# Side-chain replacements in a nanobody against an AlpA family regulator

The target was an AlpA family transcriptional regulator from Nitrosomonadaceae, possibly a single domain of the protein. The site lay mainly along a helix mixing charged and nonpolar side chains, with contributions from an earlier helix and both terminal loops.

Target sequence: MTISDDKLLRKKGVADMLGFSRHTLGRIMKRDPTFPRFIELAPGIRMVQAREIRIWIARKELEARERSGGAHSDTN

Starting nanobody: QVQLQESGGGLVQAGGSLRLSCAASGRTISNYIMGWFRQAPGKEREFVAAVLDDNDYTYNADSVKGRFTISRDNAKNTVSLQMNSLKPEDTAVYYCAAFDVNLDNLKFYYYWGQGTQVTVSS

Modelled complex:
Amino acid sequence: MTISDDKLLRKKGVADMLGFSRHTLGRIMKRDPTFPRFIELAPGIRMVQAREIRIWIARKELEARERSGGAHSDTN
Amino acid sequence: QVQLQESGGGLVQAGGSLRLSCAASGRTISNYIMGWFRQAPGKEREFVAAVLDDNDYTYNADSVKGRFTISRDNAKNTVSLQMNSLKPEDTAVYYCAAFDVNLDNLKFYYYWGQGTQVTVSS
């Protein structure tokens, strides 16, 4: 099942999607300023679009490929 | 399902230029990372360049940085690779790719073109 780009996710949902504990996700969010920001939609309700997470993952992969000099072989 | 067709390959002398084009059909490219990969005989396919969702976010392998420029045109559903200052070591089959990450398993998936040969003679 493909998660819709427009779906809004809470922190737990993002952690589940990425295969992280919420603790691990919290550390990533504190250490990496490029991680997508959660937007407060109402008091106590913070959400991020799935597309923002997808774009962040893609950016990390492309930056890694730049650093490796193009030697990354993959058709996953 | 997106289909990709490359064009613009050929034989060129070192120092010369070529412009590769990739026309997409079946789906719009607007939701895909678009890229170029290449494979020389006896080597693994390697990353050349990619453009994320717009032309402000491009990425280039070190071996082509400053010489190759990728660009996308979502309205025409095409992606291009301008290759300048070509070297014999750029000789390869060049593949256009549309790709992204599947959030259900965190693996990238790819749609590939058939490839176009670029040969750079000394």
């Amino acid at each position: 099942m493909t998660i819709s780009d427009d779906k809004l996710l809470r922190k737990k949902g993002v952690a589940d999607m990425l295969g992280f504990s919420r603790h691990t996700l919290g550390r990533i969010m504190k250490r990496d300023p490029t991680f997508p920001r959660f937007i407060e939609l109402a008091p106590g309700i913070r959400m991020v679009q799935a597309r923002e997470i997808r774009i962040w993952i893609a950016r990390k992969e492309l930056e890694a490929r730049e650093r490796s000099g193009g030697a990354h072989s993959d058709t996953n | 399902q997106v289909q990709l067709q490359e064009s613009g390959g050929g034989l060129v002398q070192a120092g010369g230029s070529l412009r590769l084009s990739c026309a997409a059909s079946g789906r719009t490219i607007s939701n895909y990372i678009m890229g170029w990969f290449r494979q020389a005989p006896g080597k693994e396919r390697e990353f050349v360049a990619a453009v994320l969702d717009d032309n402000d976010y491009t990425y280039n392998a070190d071996s082509v940085k400053g010489r190759f420029t990728i660009s996308r045109d979502n309205a025409k559903n095409t992606v291009s690779l301008q290759m300048n200052s070509l070297k014999p070591e750029d000789t390869a089959v060049y593949y256009c790719a549309a790709f992204d990450v599947n959030l259900d398993n965190l693996k990238f998936y790819y749609y590939w073109g058939q490839g176009t040969q670029v040969t750079v003679s000394s």

Numbering ran sequentially along each chain, without an antibody scheme. All structures and effects on binding were computed predictions, not measurements. Each round made replacements in the nanobody and compared the variant with the reference, the best design up to that point.

## Round 1: Y59E

Y59E, in CDR2, was disfavored by the calculation. The tyrosine had packed against target L62, E63 and E66, whereas the variant could not be placed reliably. Glutamate may have been a poor substitute because it removed the ring and brought negative charge near acidic residues.

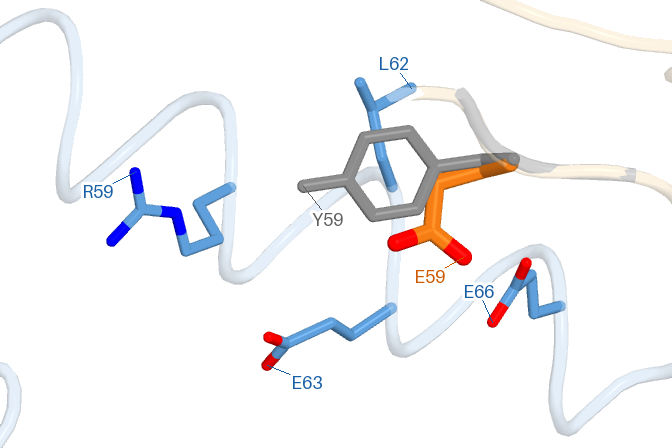
Y59E laid onto the reference pose near target L62, E63 and E66, with the old side chain gray, the new one orange and target residues blue. Throughout, dashed lines are the polar contacts of just the one model drawn; only those that persist from model to model count as bonds in the text.

## Round 2: L103V and Y109A

The calculation disfavored the CDR3 pair L103V and Y109A. L103 had rested against target M17 and R54, while Y109 only grazed target N76. Both replacements removed bulk, but the variant's position was uncertain and their effects could not be separated.

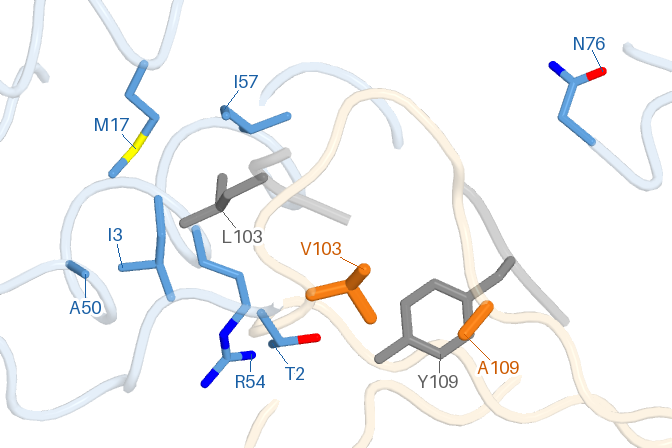
L103V and Y109A laid onto the reference pose, with target M17, R54 and N76.

## Round 3: T28S and F99L

Together, T28S and F99L were favored and gave a new reference. Position 28 in CDR1 had no persistent target contact before or after. In CDR3, L99 kept the phenylalanine's contact with target L62 and added A58, suggesting that leucine fitted this nonpolar patch well, although neither replacement was tested alone.

Elsewhere, binder D53 gained packing with target I55, binder Y59 hydrogen-bonded to target E66, and binder A61 packed against that glutamate. Framework F47 lost its contacts with target R65 and G70.

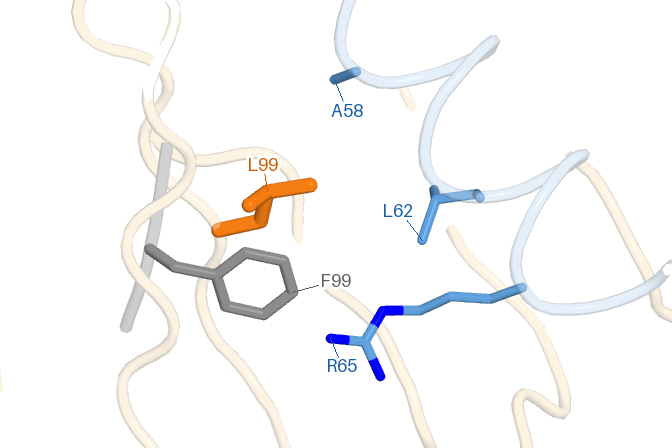
F99L beside target A58, L62 and R65.

## Round 4: L52S and Y59H

The CDR2 combination of L52S and Y59H was strongly disfavored. Binder L52 had packed on target R59, and binder Y59 had covered target L62 and E63 while hydrogen-bonding to E66. No dependable arrangement emerged for the variant. The smaller, more polar side chains may have lost packing at either position.

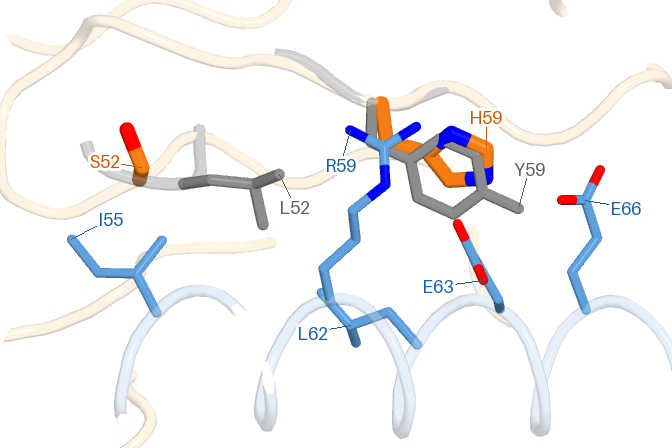
L52S and Y59H laid onto the reference pose, with target R59, L62, E63 and E66.

## Round 5: N31T

N31T, in CDR1, was heavily disfavored by the calculation. N31 had formed a hydrogen bond involving backbone with target R54, and the variant's placement was unresolved. Threonine branches close to the main chain and might have altered the local loop shape.

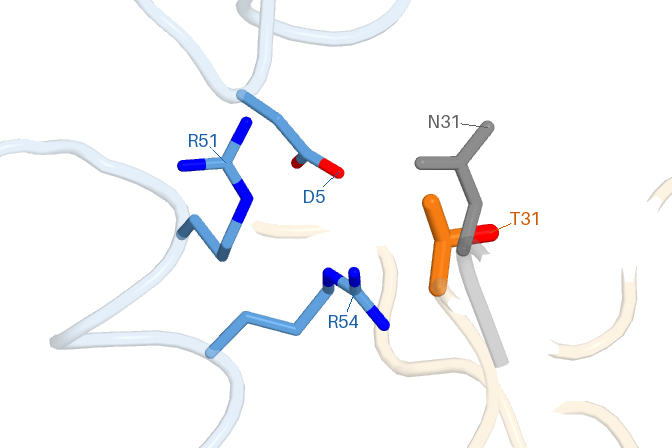
N31T near target D5, R51 and R54.

## Round 6: Y109T

The calculation strongly disfavored Y109T and gave no reliable model of the complex. This CDR3 tyrosine had no consistent target contact in the reference, so the contacts did not explain the result.

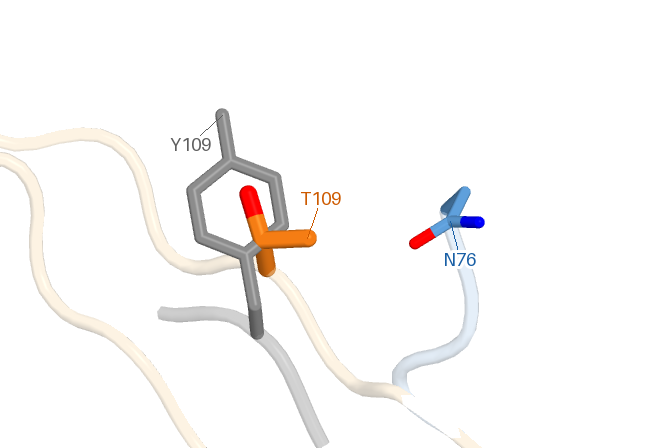
Y109T near target N76.

## Round 7: N55S

N55S, in CDR2, was disfavored by a wide margin. Binder N55 had made no lasting contact with the target, yet the serine variant could not be positioned with confidence. The interface offered no explanation.

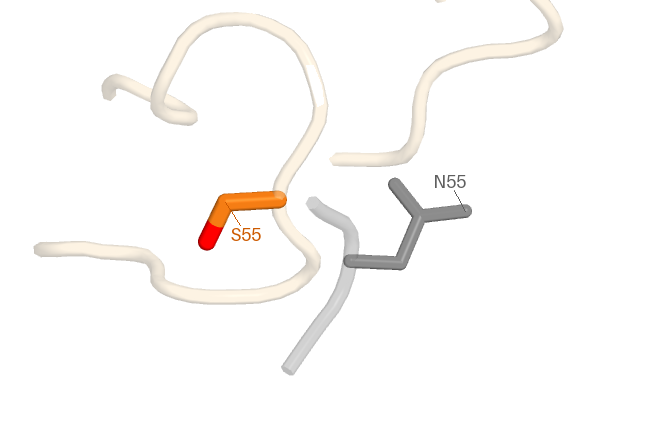
N55S laid onto the reference pose, with no target residue close enough to be drawn.

## Round 8: F108W

Enlarging a CDR3 ring through F108W was strongly disfavored. The phenylalanine had lain against target I57 and E61, while the variant had no well-defined binding mode. There may have been too little room for an indole against the helix.

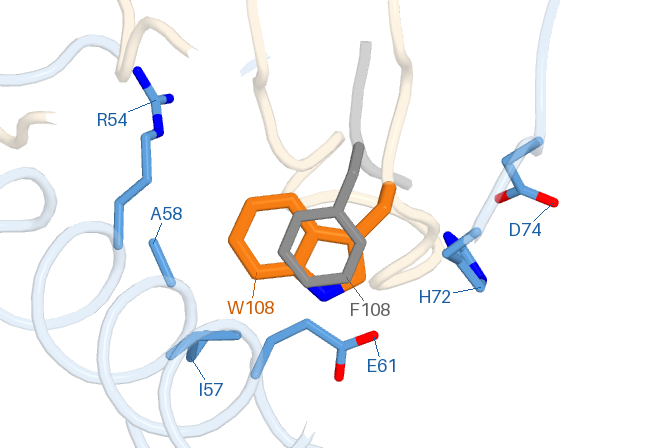
F108W beside target I57, A58 and E61.

## Round 9: V101Y and D104T

V101Y with D104T, both in CDR3, was sharply disfavored. V101 had packed on target R54 and A58, and D104 had touched target T2 and hydrogen-bonded to its side chain and backbone. The variant's geometry remained uncertain. Crowding by tyrosine or loss of the carboxylate could each have contributed.

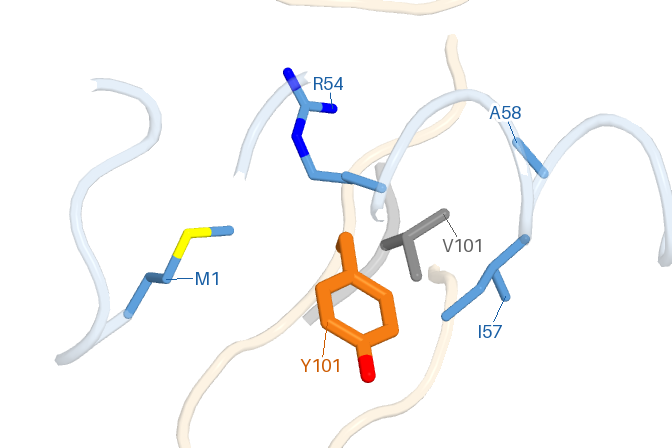
V101Y laid onto the reference pose, with target R54, I57 and A58.

## Round 10: D53G

The calculation favored D53G, in CDR2, and the variant became the reference. The aspartate had formed a salt bridge with target R51 and packed on I55, whereas glycine made no regular contact. These losses did not account for the gain. Glycine's backbone freedom may have suited the loop, and exposed salt bridges often contribute little.

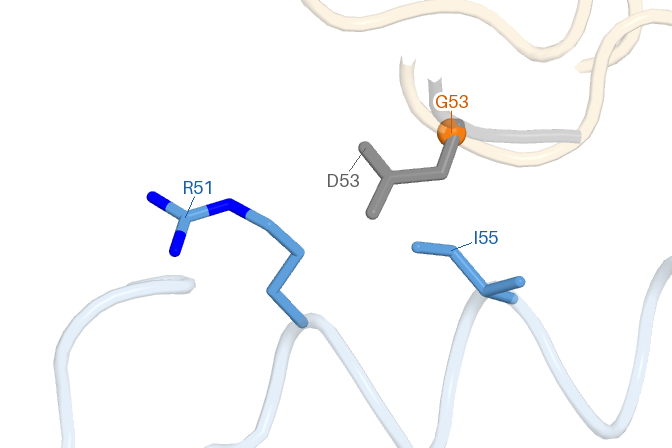
D53G near target R51 and I55.

## Round 11: V101F and Y110W

Introducing V101F and Y110W into CDR3 was disfavored. F101 retained the valine's contacts with target R54 and I57 but lost A58. W110 kept packing on target R65 and reached D74, but lost the tyrosine's packing and hydrogen bond with target E61.

Binder Y57 also lost a hydrogen bond to target R59, binder A61 left target E66, and binder L106 left target L18. The larger side chains, singly or jointly, appeared to unsettle the wider interface.

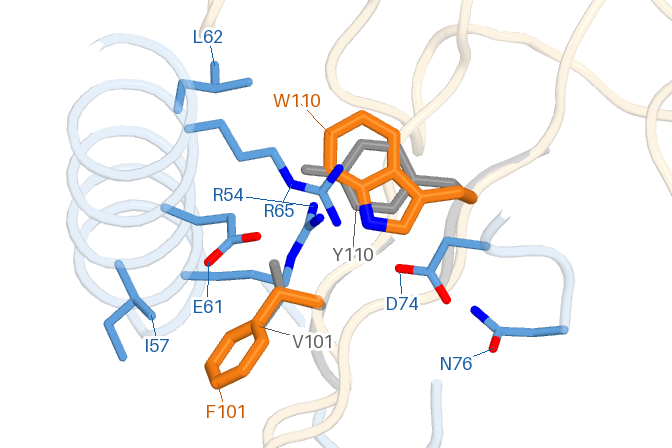
V101F and Y110W with target R54, I57, E61, R65 and D74.

## Round 12: L103V and F108Y

Pairing L103V with F108Y was strongly disfavored, and no credible complex resulted. L103 had contacted target M17, A50 and R54, and F108 had contacted target I57 and E61. Valine may have fallen short of the first patch, or the added hydroxyl may have crowded the second.

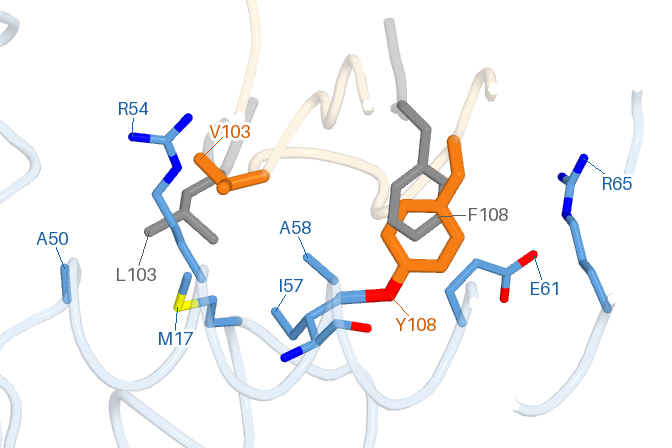
L103V and F108Y with target M17, A50, R54, I57 and E61.

## Round 13: L106W and Y110R

The calculation heavily disfavored L106W together with Y110R. In CDR3, L106 had met target L18, while Y110 had packed on target E61 and R65 and hydrogen-bonded to E61. The variant could not be oriented reliably. Tryptophan may have been too bulky, or arginine may have been repelled by target R65.

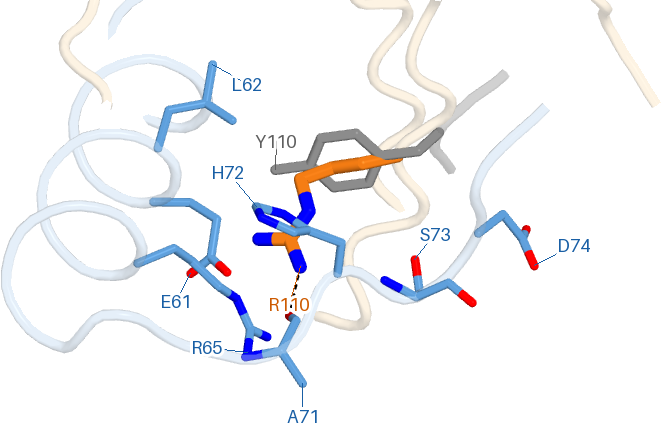
Y110R near target E61, R65 and D74.

## Round 14: Y110V

Y110V alone was strongly disfavored, leaving the binding mode undetermined. Valine lacks both the ring that had lain against target E61 and R65 and the hydroxyl able to bond to E61. With the earlier paired replacements, this suggested a need for tyrosine's particular shape and polar tip.

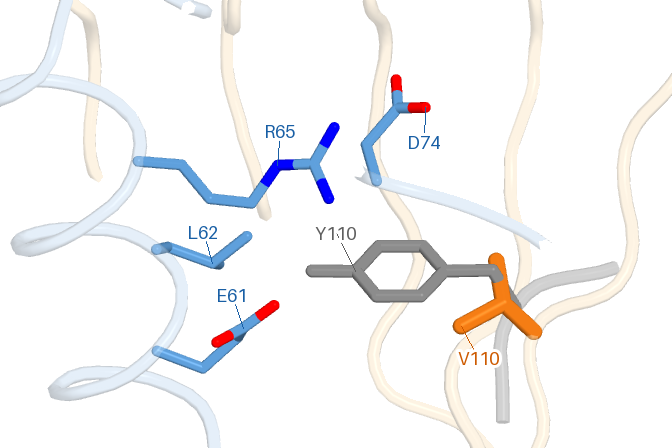
Y110V laid onto the reference pose, with target E61, L62 and R65.

## Round 15: L103K

A large shift against the variant followed L103K, which the calculation disfavored and could not place securely. Leucine had fitted among target M17, A50 and R54. Lysine would have brought positive charge into a largely nonpolar patch beside an arginine, a plausible cause.

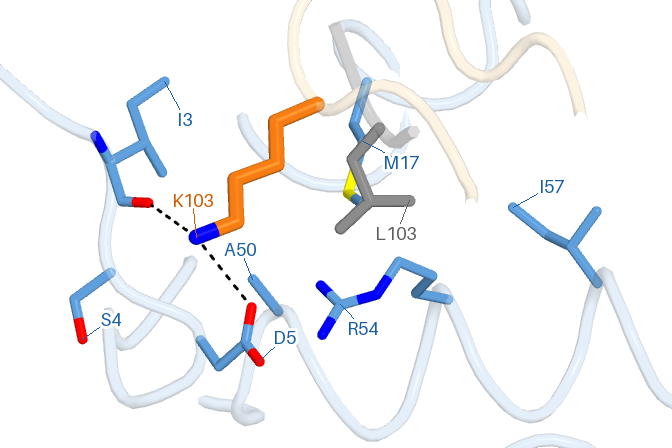
L103K among target M17, A50 and R54.

## Round 16: F108V

F108V was favored by the calculation and was carried forward. Valine kept the contact with target E61 but gave up I57. Binder A61, L99 and L103 also lost contact with target E66, A58 and A50, respectively. The gain was thus not explained by added contacts, although relief of crowding would fit the results with tryptophan and, less directly, tyrosine at this position.

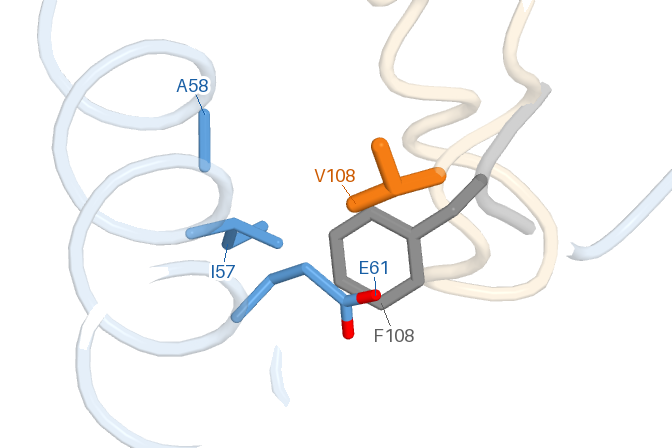
F108V beside target I57, A58 and E61.

## Round 17: L103N

L103N was strongly disfavored. Leucine had packed on target I3, M17 and R54. Asparagine still touched R54 and hydrogen-bonded to it and to the I3 backbone, but no longer packed on I3 or M17. Binder L106 gained contacts with target M17 and I57, while binder I33 and Y57 lost target A58 and I55, respectively. The new hydrogen bonds apparently could not compensate for the lost nonpolar packing.

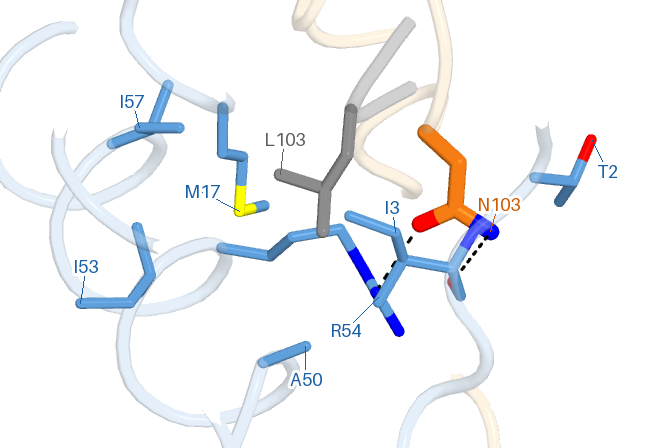
L103N with target I3, M17 and R54.

## Round 18: L106I

L106I was neither favored nor disfavored to any clear degree, and the reference was retained. Isoleucine exchanged the contact with target L18 for M17 and I57, while binder Y110 lost its packing on target R65. One nonpolar arrangement seemed to serve about as well as the other.

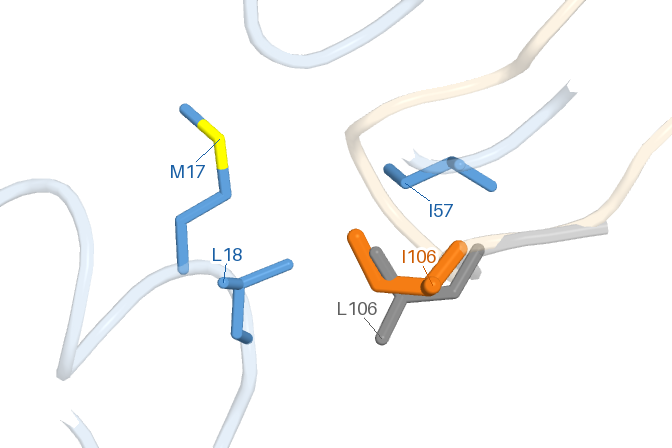
L106I beside target M17, L18 and I57.

## The resulting design and the target's preferences

The best design came from round 16 and carried T28S, D53G, F99L and F108V. The calculation favored it strongly over the starting nanobody, and its interface was predicted with confidence.

Final nanobody: QVQLQESGGGLVQAGGSLRLSCAASGRSISNYIMGWFRQAPGKEREFVAAVLGDNDYTYNADSVKGRFTISRDNAKNTVSLQMNSLKPEDTAVYYCAALDVNLDNLKVYYYWGQGTQVTVSS

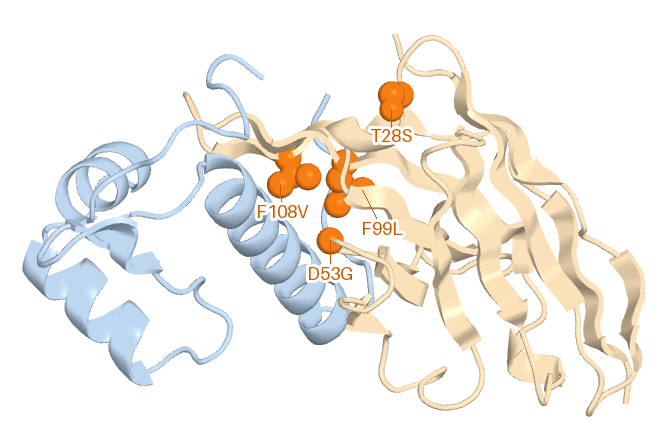
The whole final complex, with the target pale blue, the binder pale orange and side chains that differ from the start as orange spheres.

The predictions favored moderately sized aliphatic side chains in CDR3. Leucine at binder position 103 suited target I3, M17 and R54, and valine at 108 suited target E61. Position 106 accepted leucine or isoleucine. Binder V101 against target R54, I57 and A58, and L99 against target L62, completed this surface, although both positions were varied only in pairs.

Tyrosine was preferred at binder positions 59 and 110, where it combined packing with hydrogen bonds to target E66 and E61, respectively. Binder D104 bonded to target T2, and framework F37 and F47 helped cover target L62. Glycine was favored at binder position 53 despite the loss of a salt bridge.

The predictions argued against lysine or asparagine at binder position 103, glutamate at 59, valine at 110, and tryptophan at 108, with weaker evidence against aromatic rings at 101. They also favored retaining binder N31, N55 and Y109, whose sensitivity exceeded what their sparse contacts suggested.